# Fitting a nanobody to a charged helical surface on a YozE SAM-like protein

A surface that mixes charged and nonpolar side chains poses an awkward problem: a binder must cover the hydrocarbon without stripping water from charges it cannot pair. The site studied here, on a YozE SAM-like domain-containing protein from Clostridia, was such a surface, built from helices and their adjoining loops.

Target sequence: MTVTQEKRRLKMLFYTWMIKNHLKDNSAKGLLARSMKAEGNGFPKRRRLKTLVGYLEHRGASQEVMDALVECWEEYENHERESHRTEAG

Starting nanobody (VHH): QVQLVETGGGLVQPGGSLKLSCAASGSISSINLMGWYRQAPGKQRELVATMVSNGDTDSEDSVKGRFTISRDNAKNTVYLQMNSLKPEDTAVYYCNAIILAGGIGEYWGQGTQVTVSS

Folding the sequences together gives this model.
């Protein structure tokens, strides 16, 4: 069993998480979220932090935006880990 | 480099309409995202509506059905048609633009006041 368990364990993409949590922020995290939305389907969505760092460096992102990426990735990973810990416990 | 100018704000009665304009000027590359945000006194800035360069739009639930974002690509201008205005819509409305060519650029206008009051 079953489709219900699979749906409950579906991992939110970092892209979706950023749009949900930071799109409106007046900060570098907000700028990052808005730039991701601006790129839409062109933004790599199923990738880990190392790939995203390389991608944004190639795009010419500022150091402030790069720092925001790392911070937001940590927030995202902590959020996902907290969800899995609750299930495992 | 890039400047955004909002116009069209003003005083209107509840139930009325306004059309805001945001014109982009300066050294303009293709704009990848334009959007409208608003901030009422003592509140955080909130999203109103966005338009991606491919034409896809999104808007906050509180304004869906009442506000419509549109654009004129020839003029590098987006609009916000605001219908059925309520006192809760009173705010300074800000235009935002994201340009991804040559890095990640974000630009904000200085805002236009919308006041909905009888």

Residues were numbered sequentially along each chain, without an antibody numbering scheme. All structures and binding outcomes were computed predictions, and none came from an experiment.

In the starting model, the nanobody's three binding loops (CDR1 to CDR3) converged on the target helix running through Leu31, Arg34, Ser35, Lys37, Ala38 and Glu39, while its framework met target Leu23 and Lys24. Each round mutated the nanobody and compared the variant with the parent sequence, the best design up to that point.

## CDR3 and CDR1 along the central helix

Round 1. After p.Ile104Tyr, the predicted affinity for the target was lower. In CDR3, Ile104 had rested against target Ser35 and Ala61. Tyrosine kept Ser35, reached Leu56 and Arg59, and hydrogen-bonded to Glu39, while binder Leu100 exchanged target Arg59 for Ser35. These seemingly useful contacts did not explain the decline, and the starting sequence remained the parent.

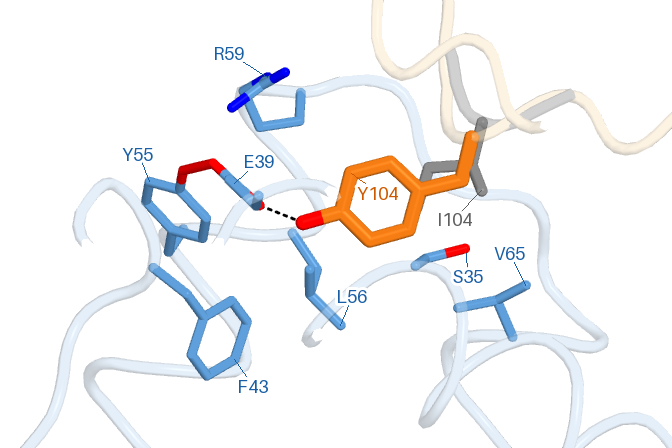
The p.Ile104Tyr site near target Ser35, Glu39, Leu56 and Arg59, with the old side chain gray, the new one orange and target residues blue. The close-ups each come from a single predicted structure, whose polar contacts are dashed; the text follows the consensus of the predictions, so the two can differ.

Round 2. Applied to the same parent, p.Leu33Trp yielded a binder predicted to be about equivalent. In CDR1, Leu33 had met only target Ala38, whereas tryptophan also covered Leu23, Arg34 and Lys37. Binder Tyr37 and Glu60 gained polar links to target Arg34 and Lys24, but binder Thr50 and Asp58 lost hold of Lys37. Gains and losses may have cancelled, and leucine was kept.

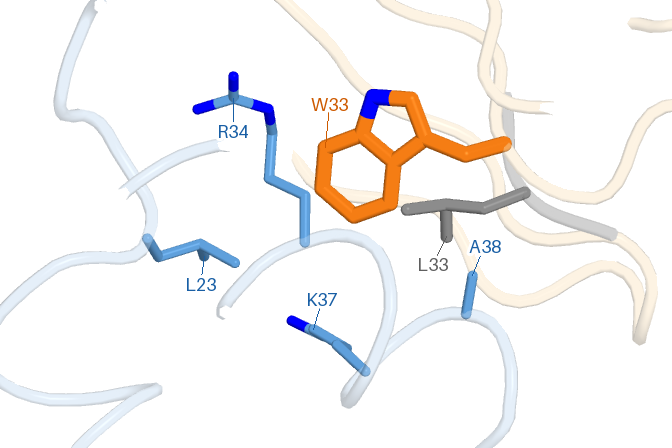
The p.Leu33Trp site with target Leu23, Arg34, Lys37 and Ala38.

Round 3. The p.Leu100Phe variant was assessed next, and its predicted binding was far weaker than the parent's. Leu100, in CDR3, had lain against target Ala38, Glu39 and Arg59. No reliable complex emerged with phenylalanine, so its contacts were unknown, although a rigid ring may have fitted this space poorly.

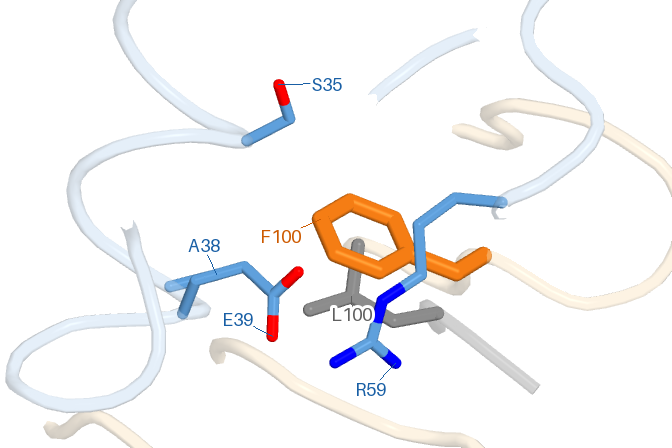
The p.Leu100Phe site with target Ser35, Ala38, Glu39 and Arg59.

Round 4. After p.Thr50Gln/p.Ile98Tyr/p.Gly103Ala, the modelled affinity was much lower. In the parent, CDR2 Thr50 met target Lys37, CDR3 Ile98 covered Arg34 and Ala38, and Gly103 grazed Arg59 and Gly60. All three replacements added bulk, but the variant could not be placed with confidence and no single mutation could be blamed.

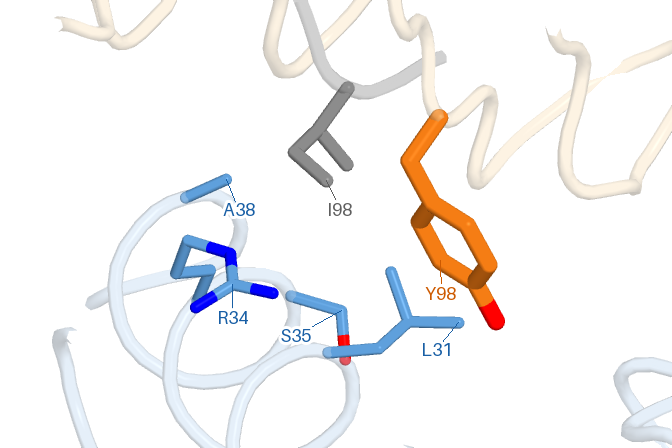
The p.Ile98Tyr site with target Leu31, Arg34, Ser35 and Ala38.

Round 5. Introducing p.Asn32Trp yielded what was expected to be a far looser binder. Asn32, in CDR1, had sat against target Ala38. With tryptophan the binding mode became uncertain, perhaps because this position offered too little room for an indole ring.

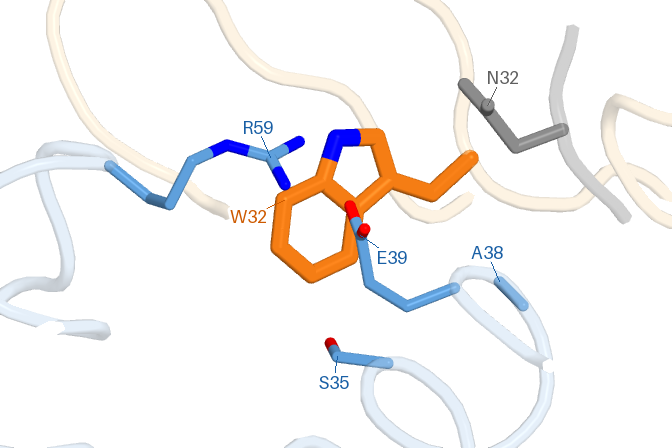
The p.Asn32Trp site with target Ser35, Ala38, Glu39 and Arg59.

## The Arg34 and Lys37 face

Round 6. For p.Glu106Phe, computed binding was far weaker than that of the parent sequence. In CDR3, Glu106 had leaned on target Leu31 and formed a salt bridge with Arg34. Phenylalanine could in principle suit the leucine but could not balance the arginine's charge, a likely reason that no dependable complex was found.

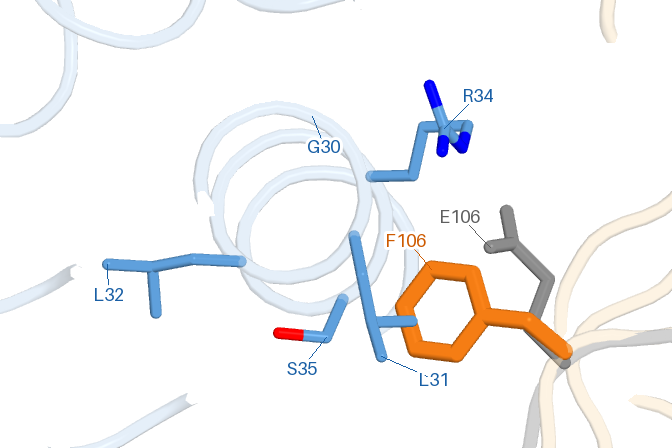
The p.Glu106Phe variant laid onto the earlier design's pose, with target Leu31, Arg34 and Ser35.

Round 7. After p.Leu33Phe/p.Asn96Pro/p.Glu106Gln, the predicted affinity fell sharply. Binder Leu33 had contacted target Ala38, Asn96 had brushed Arg34, and Glu106 had paired with that arginine. Glutamine removed the charge, and proline may have distorted the base of CDR3. The effects were inseparable, and the variant's position on the target was unresolved.

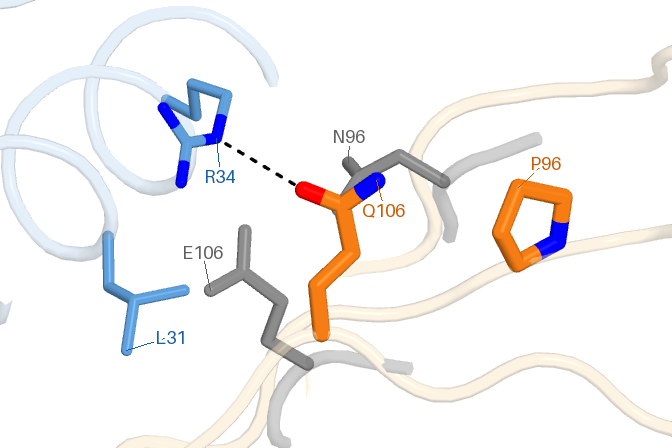
The p.Glu106Gln and p.Asn96Pro sites with target Leu31 and Arg34.

Round 8. Applied to the still unchanged parent, p.Leu33Met yielded a binder predicted to be tighter. Methionine kept leucine's contact with target Ala38 and extended to Arg34 and Lys37, while binder Leu100 shifted from Ala38 to Ser35. A slender, flexible chain plausibly suited the hydrocarbon stems of these basic residues, and unlike tryptophan it preserved the salt bridge from binder Asp58. This variant became the parent sequence.

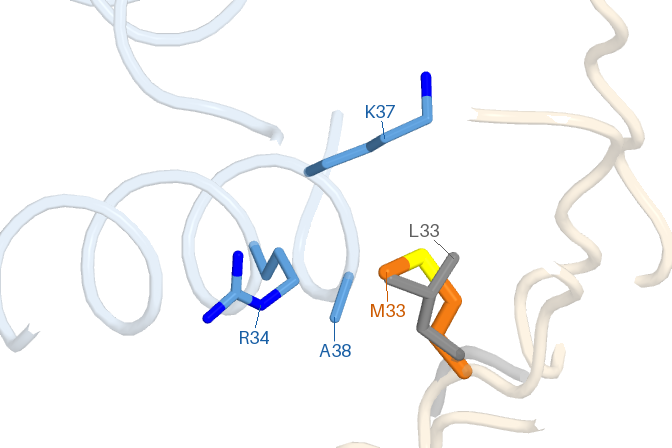
The p.Leu33Met site with target Arg34, Lys37 and Ala38.

Round 9. The p.Met33Phe/p.Thr50Tyr/p.Glu106Tyr variant showed far weaker modelled binding than its parent. Aromatic rings replaced the methionine spanning target Arg34, Lys37 and Ala38, the threonine beside Lys37, and the glutamate paired with Arg34. No trustworthy complex resulted, and crowding or the lost charge could have been responsible.

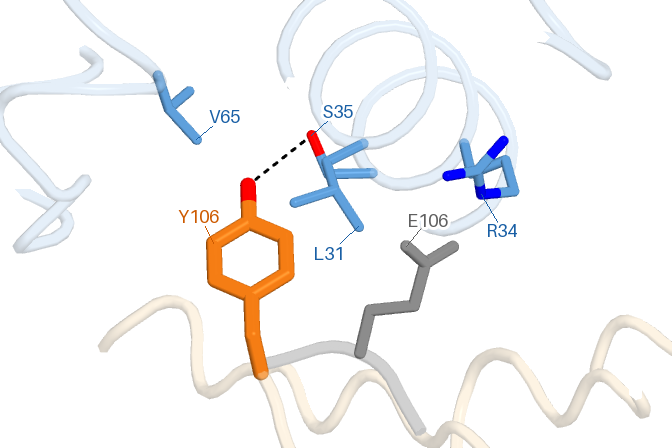
The p.Glu106Tyr site with target Leu31, Arg34, Ser35 and Val65.

Round 10. After p.Val52Thr/p.Asp58Tyr/p.Ile98Thr, the expected affinity was much lower. In CDR2, Val52 had only skimmed target Lys37 and Ala38, but Asp58 had formed a salt bridge with Lys37. Binder Ile98 had covered target Arg34 and Ala38. The variant thus gave up both a charge pair and nonpolar surface, and it had no well-defined placement that might distinguish their costs.

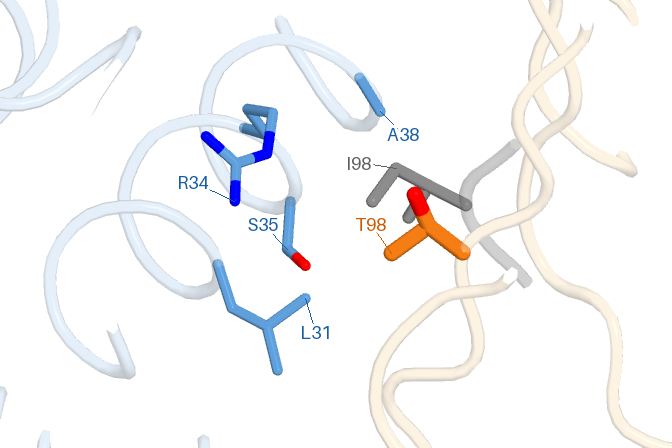
The p.Ile98Thr site with target Leu31, Arg34, Ser35 and Ala38.

## The CDR3 tip beside Arg59

Round 11. Introducing p.Asp58Tyr/p.Gly103Tyr/p.Glu106Asn yielded a far looser binder in the prediction. In the Met33 parent, the backbone of Gly103 hydrogen-bonded to that of target Arg59, while Asp58 and Glu106 paired with target Lys37 and Arg34. The variant lacked both acids and carried a ring at the glycine position. Its complex was too uncertain to interpret.

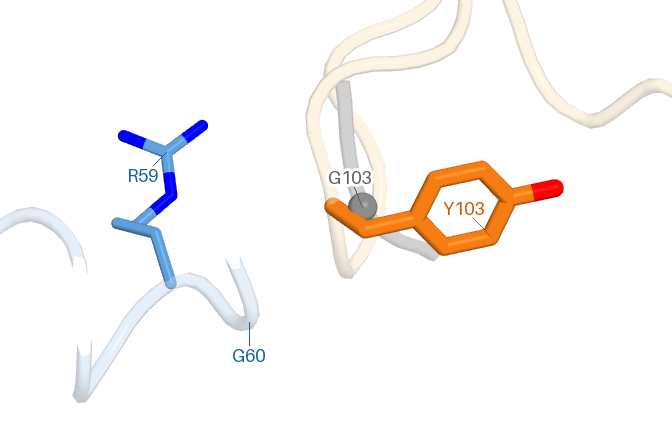
The p.Gly103Tyr site with target Arg59 and Gly60.

Round 12. With p.Gly103Gln alone, predicted binding was far weaker than the parent's. The backbone hydrogen bond to target Arg59 disappeared, and glutamine made only glancing contact with Arg59, Gly60 and Ser62. Binder Leu100 regained target Ala38, evidently without compensating. Glycine may have allowed a loop shape or close approach that a side chain made costly.

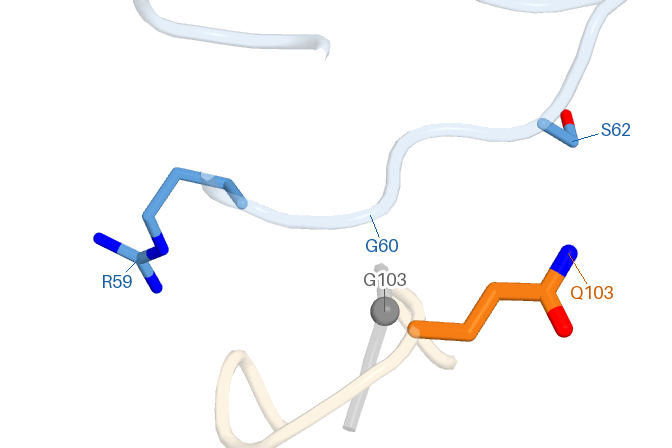
The p.Gly103Gln site with target Arg59, Gly60 and Ser62.

Round 13. After p.Leu100Thr, the computed affinity was lower. Leucine had lain against target Ser35, Glu39 and Arg59. Threonine kept the first two and hydrogen-bonded to Arg59, while binder Asn32 met target Ala38 and binder Glu60 paired with target Lys24. The polar gains apparently did not repay the smaller nonpolar surface. Together with the phenylalanine result, this suggested a preference for a medium-sized aliphatic side chain.

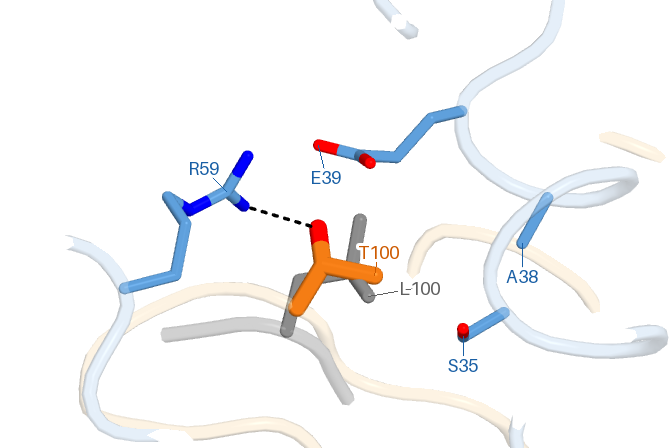
The p.Leu100Thr site with target Ser35, Ala38, Glu39 and Arg59.

Round 14. Applied to the Met33 parent, p.Ile104Tyr yielded a binder predicted to be tighter, and it was carried forward. Here isoleucine had contacted target Leu31 and Ser35. Tyrosine lay against Leu32, Ser35, Leu56 and Arg59 and hydrogen-bonded to Glu39, while binder Leu100 recovered target Ala38. The ring suited the leucines, and the hydroxyl suited the acid.

The same mutation had lowered predicted affinity in round 1, when position 33 was leucine. Methionine may have seated the nanobody slightly differently, letting tyrosine reach target Leu32. A mutation's value thus depended on its background.

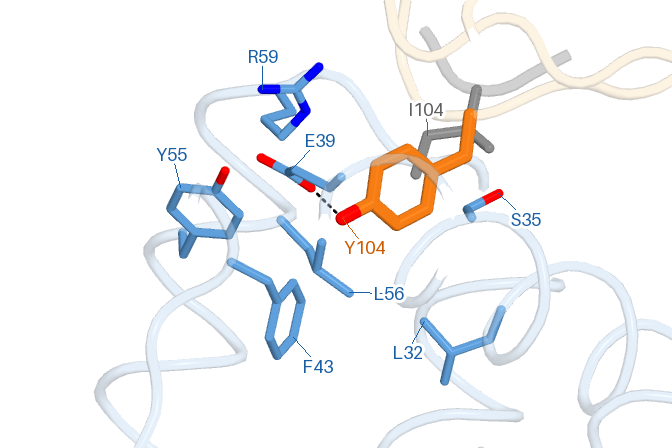
The p.Ile104Tyr site with target Leu32, Ser35, Glu39, Leu56 and Arg59.

## CDR2, CDR3 and the framework edge

Round 15. For p.Thr50Asp/p.Ile98Val/p.Gly105Asn, modelled binding was stronger than that of the parent sequence. Asp50 turned a simple contact with target Lys37 into a salt bridge. Val98 kept target Ser35 and Ala38 but released Arg34, and Asn105, like glycine before it, only brushed Leu31. Framework Arg45 gained a hydrogen bond to the backbone of target Asp25. The new charge pair was an attractive explanation, but no variant isolated it. All three mutations entered the parent.

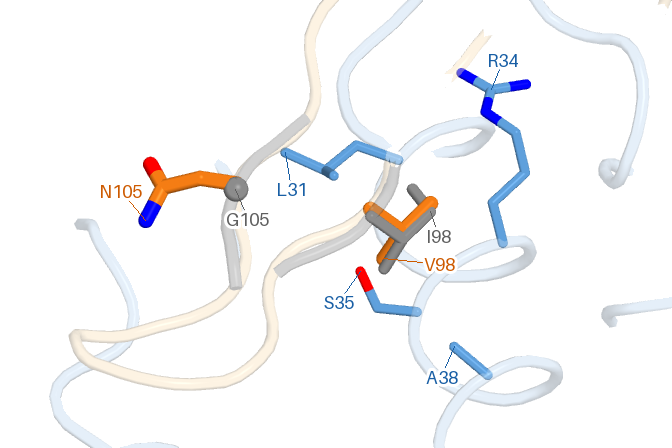
The p.Ile98Val and p.Gly105Asn sites with target Leu31, Arg34, Ser35 and Ala38.

Round 16. After p.Asn32Arg/p.Asn96Phe/p.Gly103Asn, the predicted affinity was much lower. Arg32 remained marginal to target Ala38, Phe96 made fuller contact with Arg34, and Asn103 preserved the backbone bond to Arg59. Binder Tyr37 gained a hydrogen bond to target Arg34, and binder Leu47 and Glu60 engaged Lys24. Framework Arg45 lost its bonds to the backbone of target Lys24 and Asp25, but also escaped the like charge of Arg34. These mixed changes did not clearly explain so large a decline.

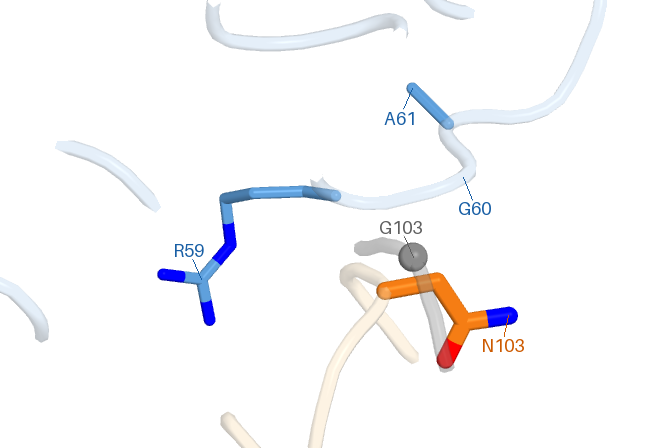
The p.Gly103Asn site with target Arg59, Gly60 and Ala61.

Round 17. Introducing p.Asp50Val/p.Asp58Phe/p.Tyr104Leu yielded a binder expected to be far looser. Val50 made no lasting contact, and Phe58 lay against target Leu23 and Lys37, so neither paired with the lysine's charge. Leu104 retained only target Ser35, giving up tyrosine's nonpolar contacts and its bond to Glu39. Binder Arg45 again lost its bonds to the target backbone. Any of these losses could have contributed.

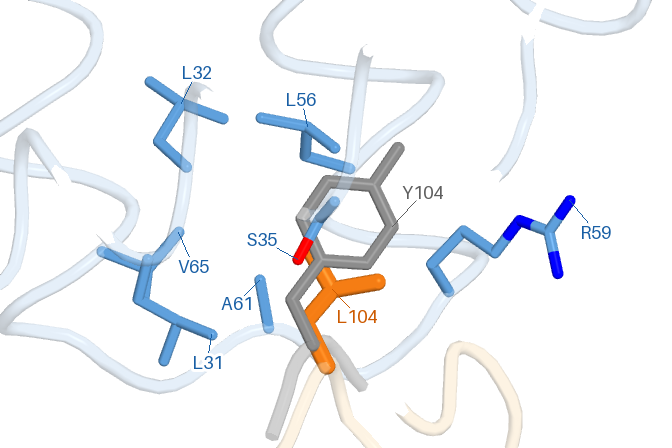
The p.Tyr104Leu site with target Leu31, Leu32, Ser35, Leu56 and Arg59.

## What the target wanted from a binder

The best design was the round 15 variant, carrying p.Leu33Met/p.Thr50Asp/p.Ile98Val/p.Ile104Tyr/p.Gly105Asn. Its interface was modelled with confidence, and its predicted binding was far stronger than that of the starting nanobody.

Final sequence: QVQLVETGGGLVQPGGSLKLSCAASGSISSINMMGWYRQAPGKQRELVADMVSNGDTDSEDSVKGRFTISRDNAKNTVYLQMNSLKPEDTAVYYCNAVILAGGYNEYWGQGTQVTVSS

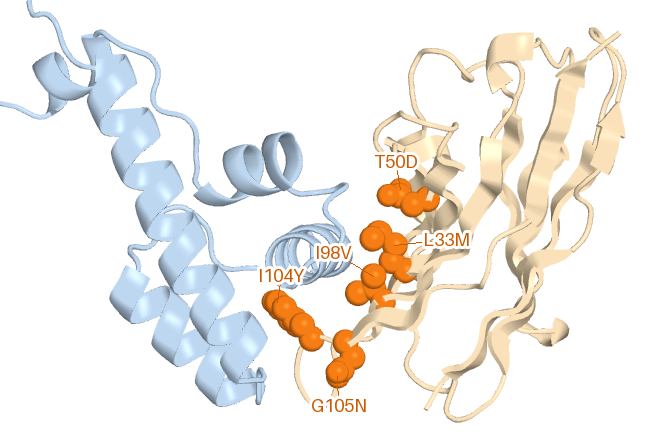
The whole final complex, with the target pale blue, the binder pale orange and side chains that differ from the start as orange spheres.

The predictions favored acids opposite the target's basic residues: binder Glu106 at Arg34, and Asp50 and Asp58 at Lys37, although only position 106 was tested alone. Along the helix they favored moderately sized nonpolar side chains, with flexible Met33 across target Arg34, Lys37 and Ala38, and Val98 and Leu100 over Ser35 and Ala38. At the CDR3 tip they favored glycine at 103 beside target Arg59 and, with Met33 present, tyrosine at 104 to cover the target's leucines and bond to Glu39. Framework Tyr37, Arg45, Leu47 and Trp108 completed the contact with the target's Leu23 to Asn26 loop and Arg34, but were never varied.

The predictions disfavored large rings at binder positions 32, 100 and 106, threonine at 100 and glutamine at 103, as well as every combination that removed an acid facing target Arg34 or Lys37. Extra contacts alone were a poor guide, and the predicted gains came where the existing charge pairs were preserved.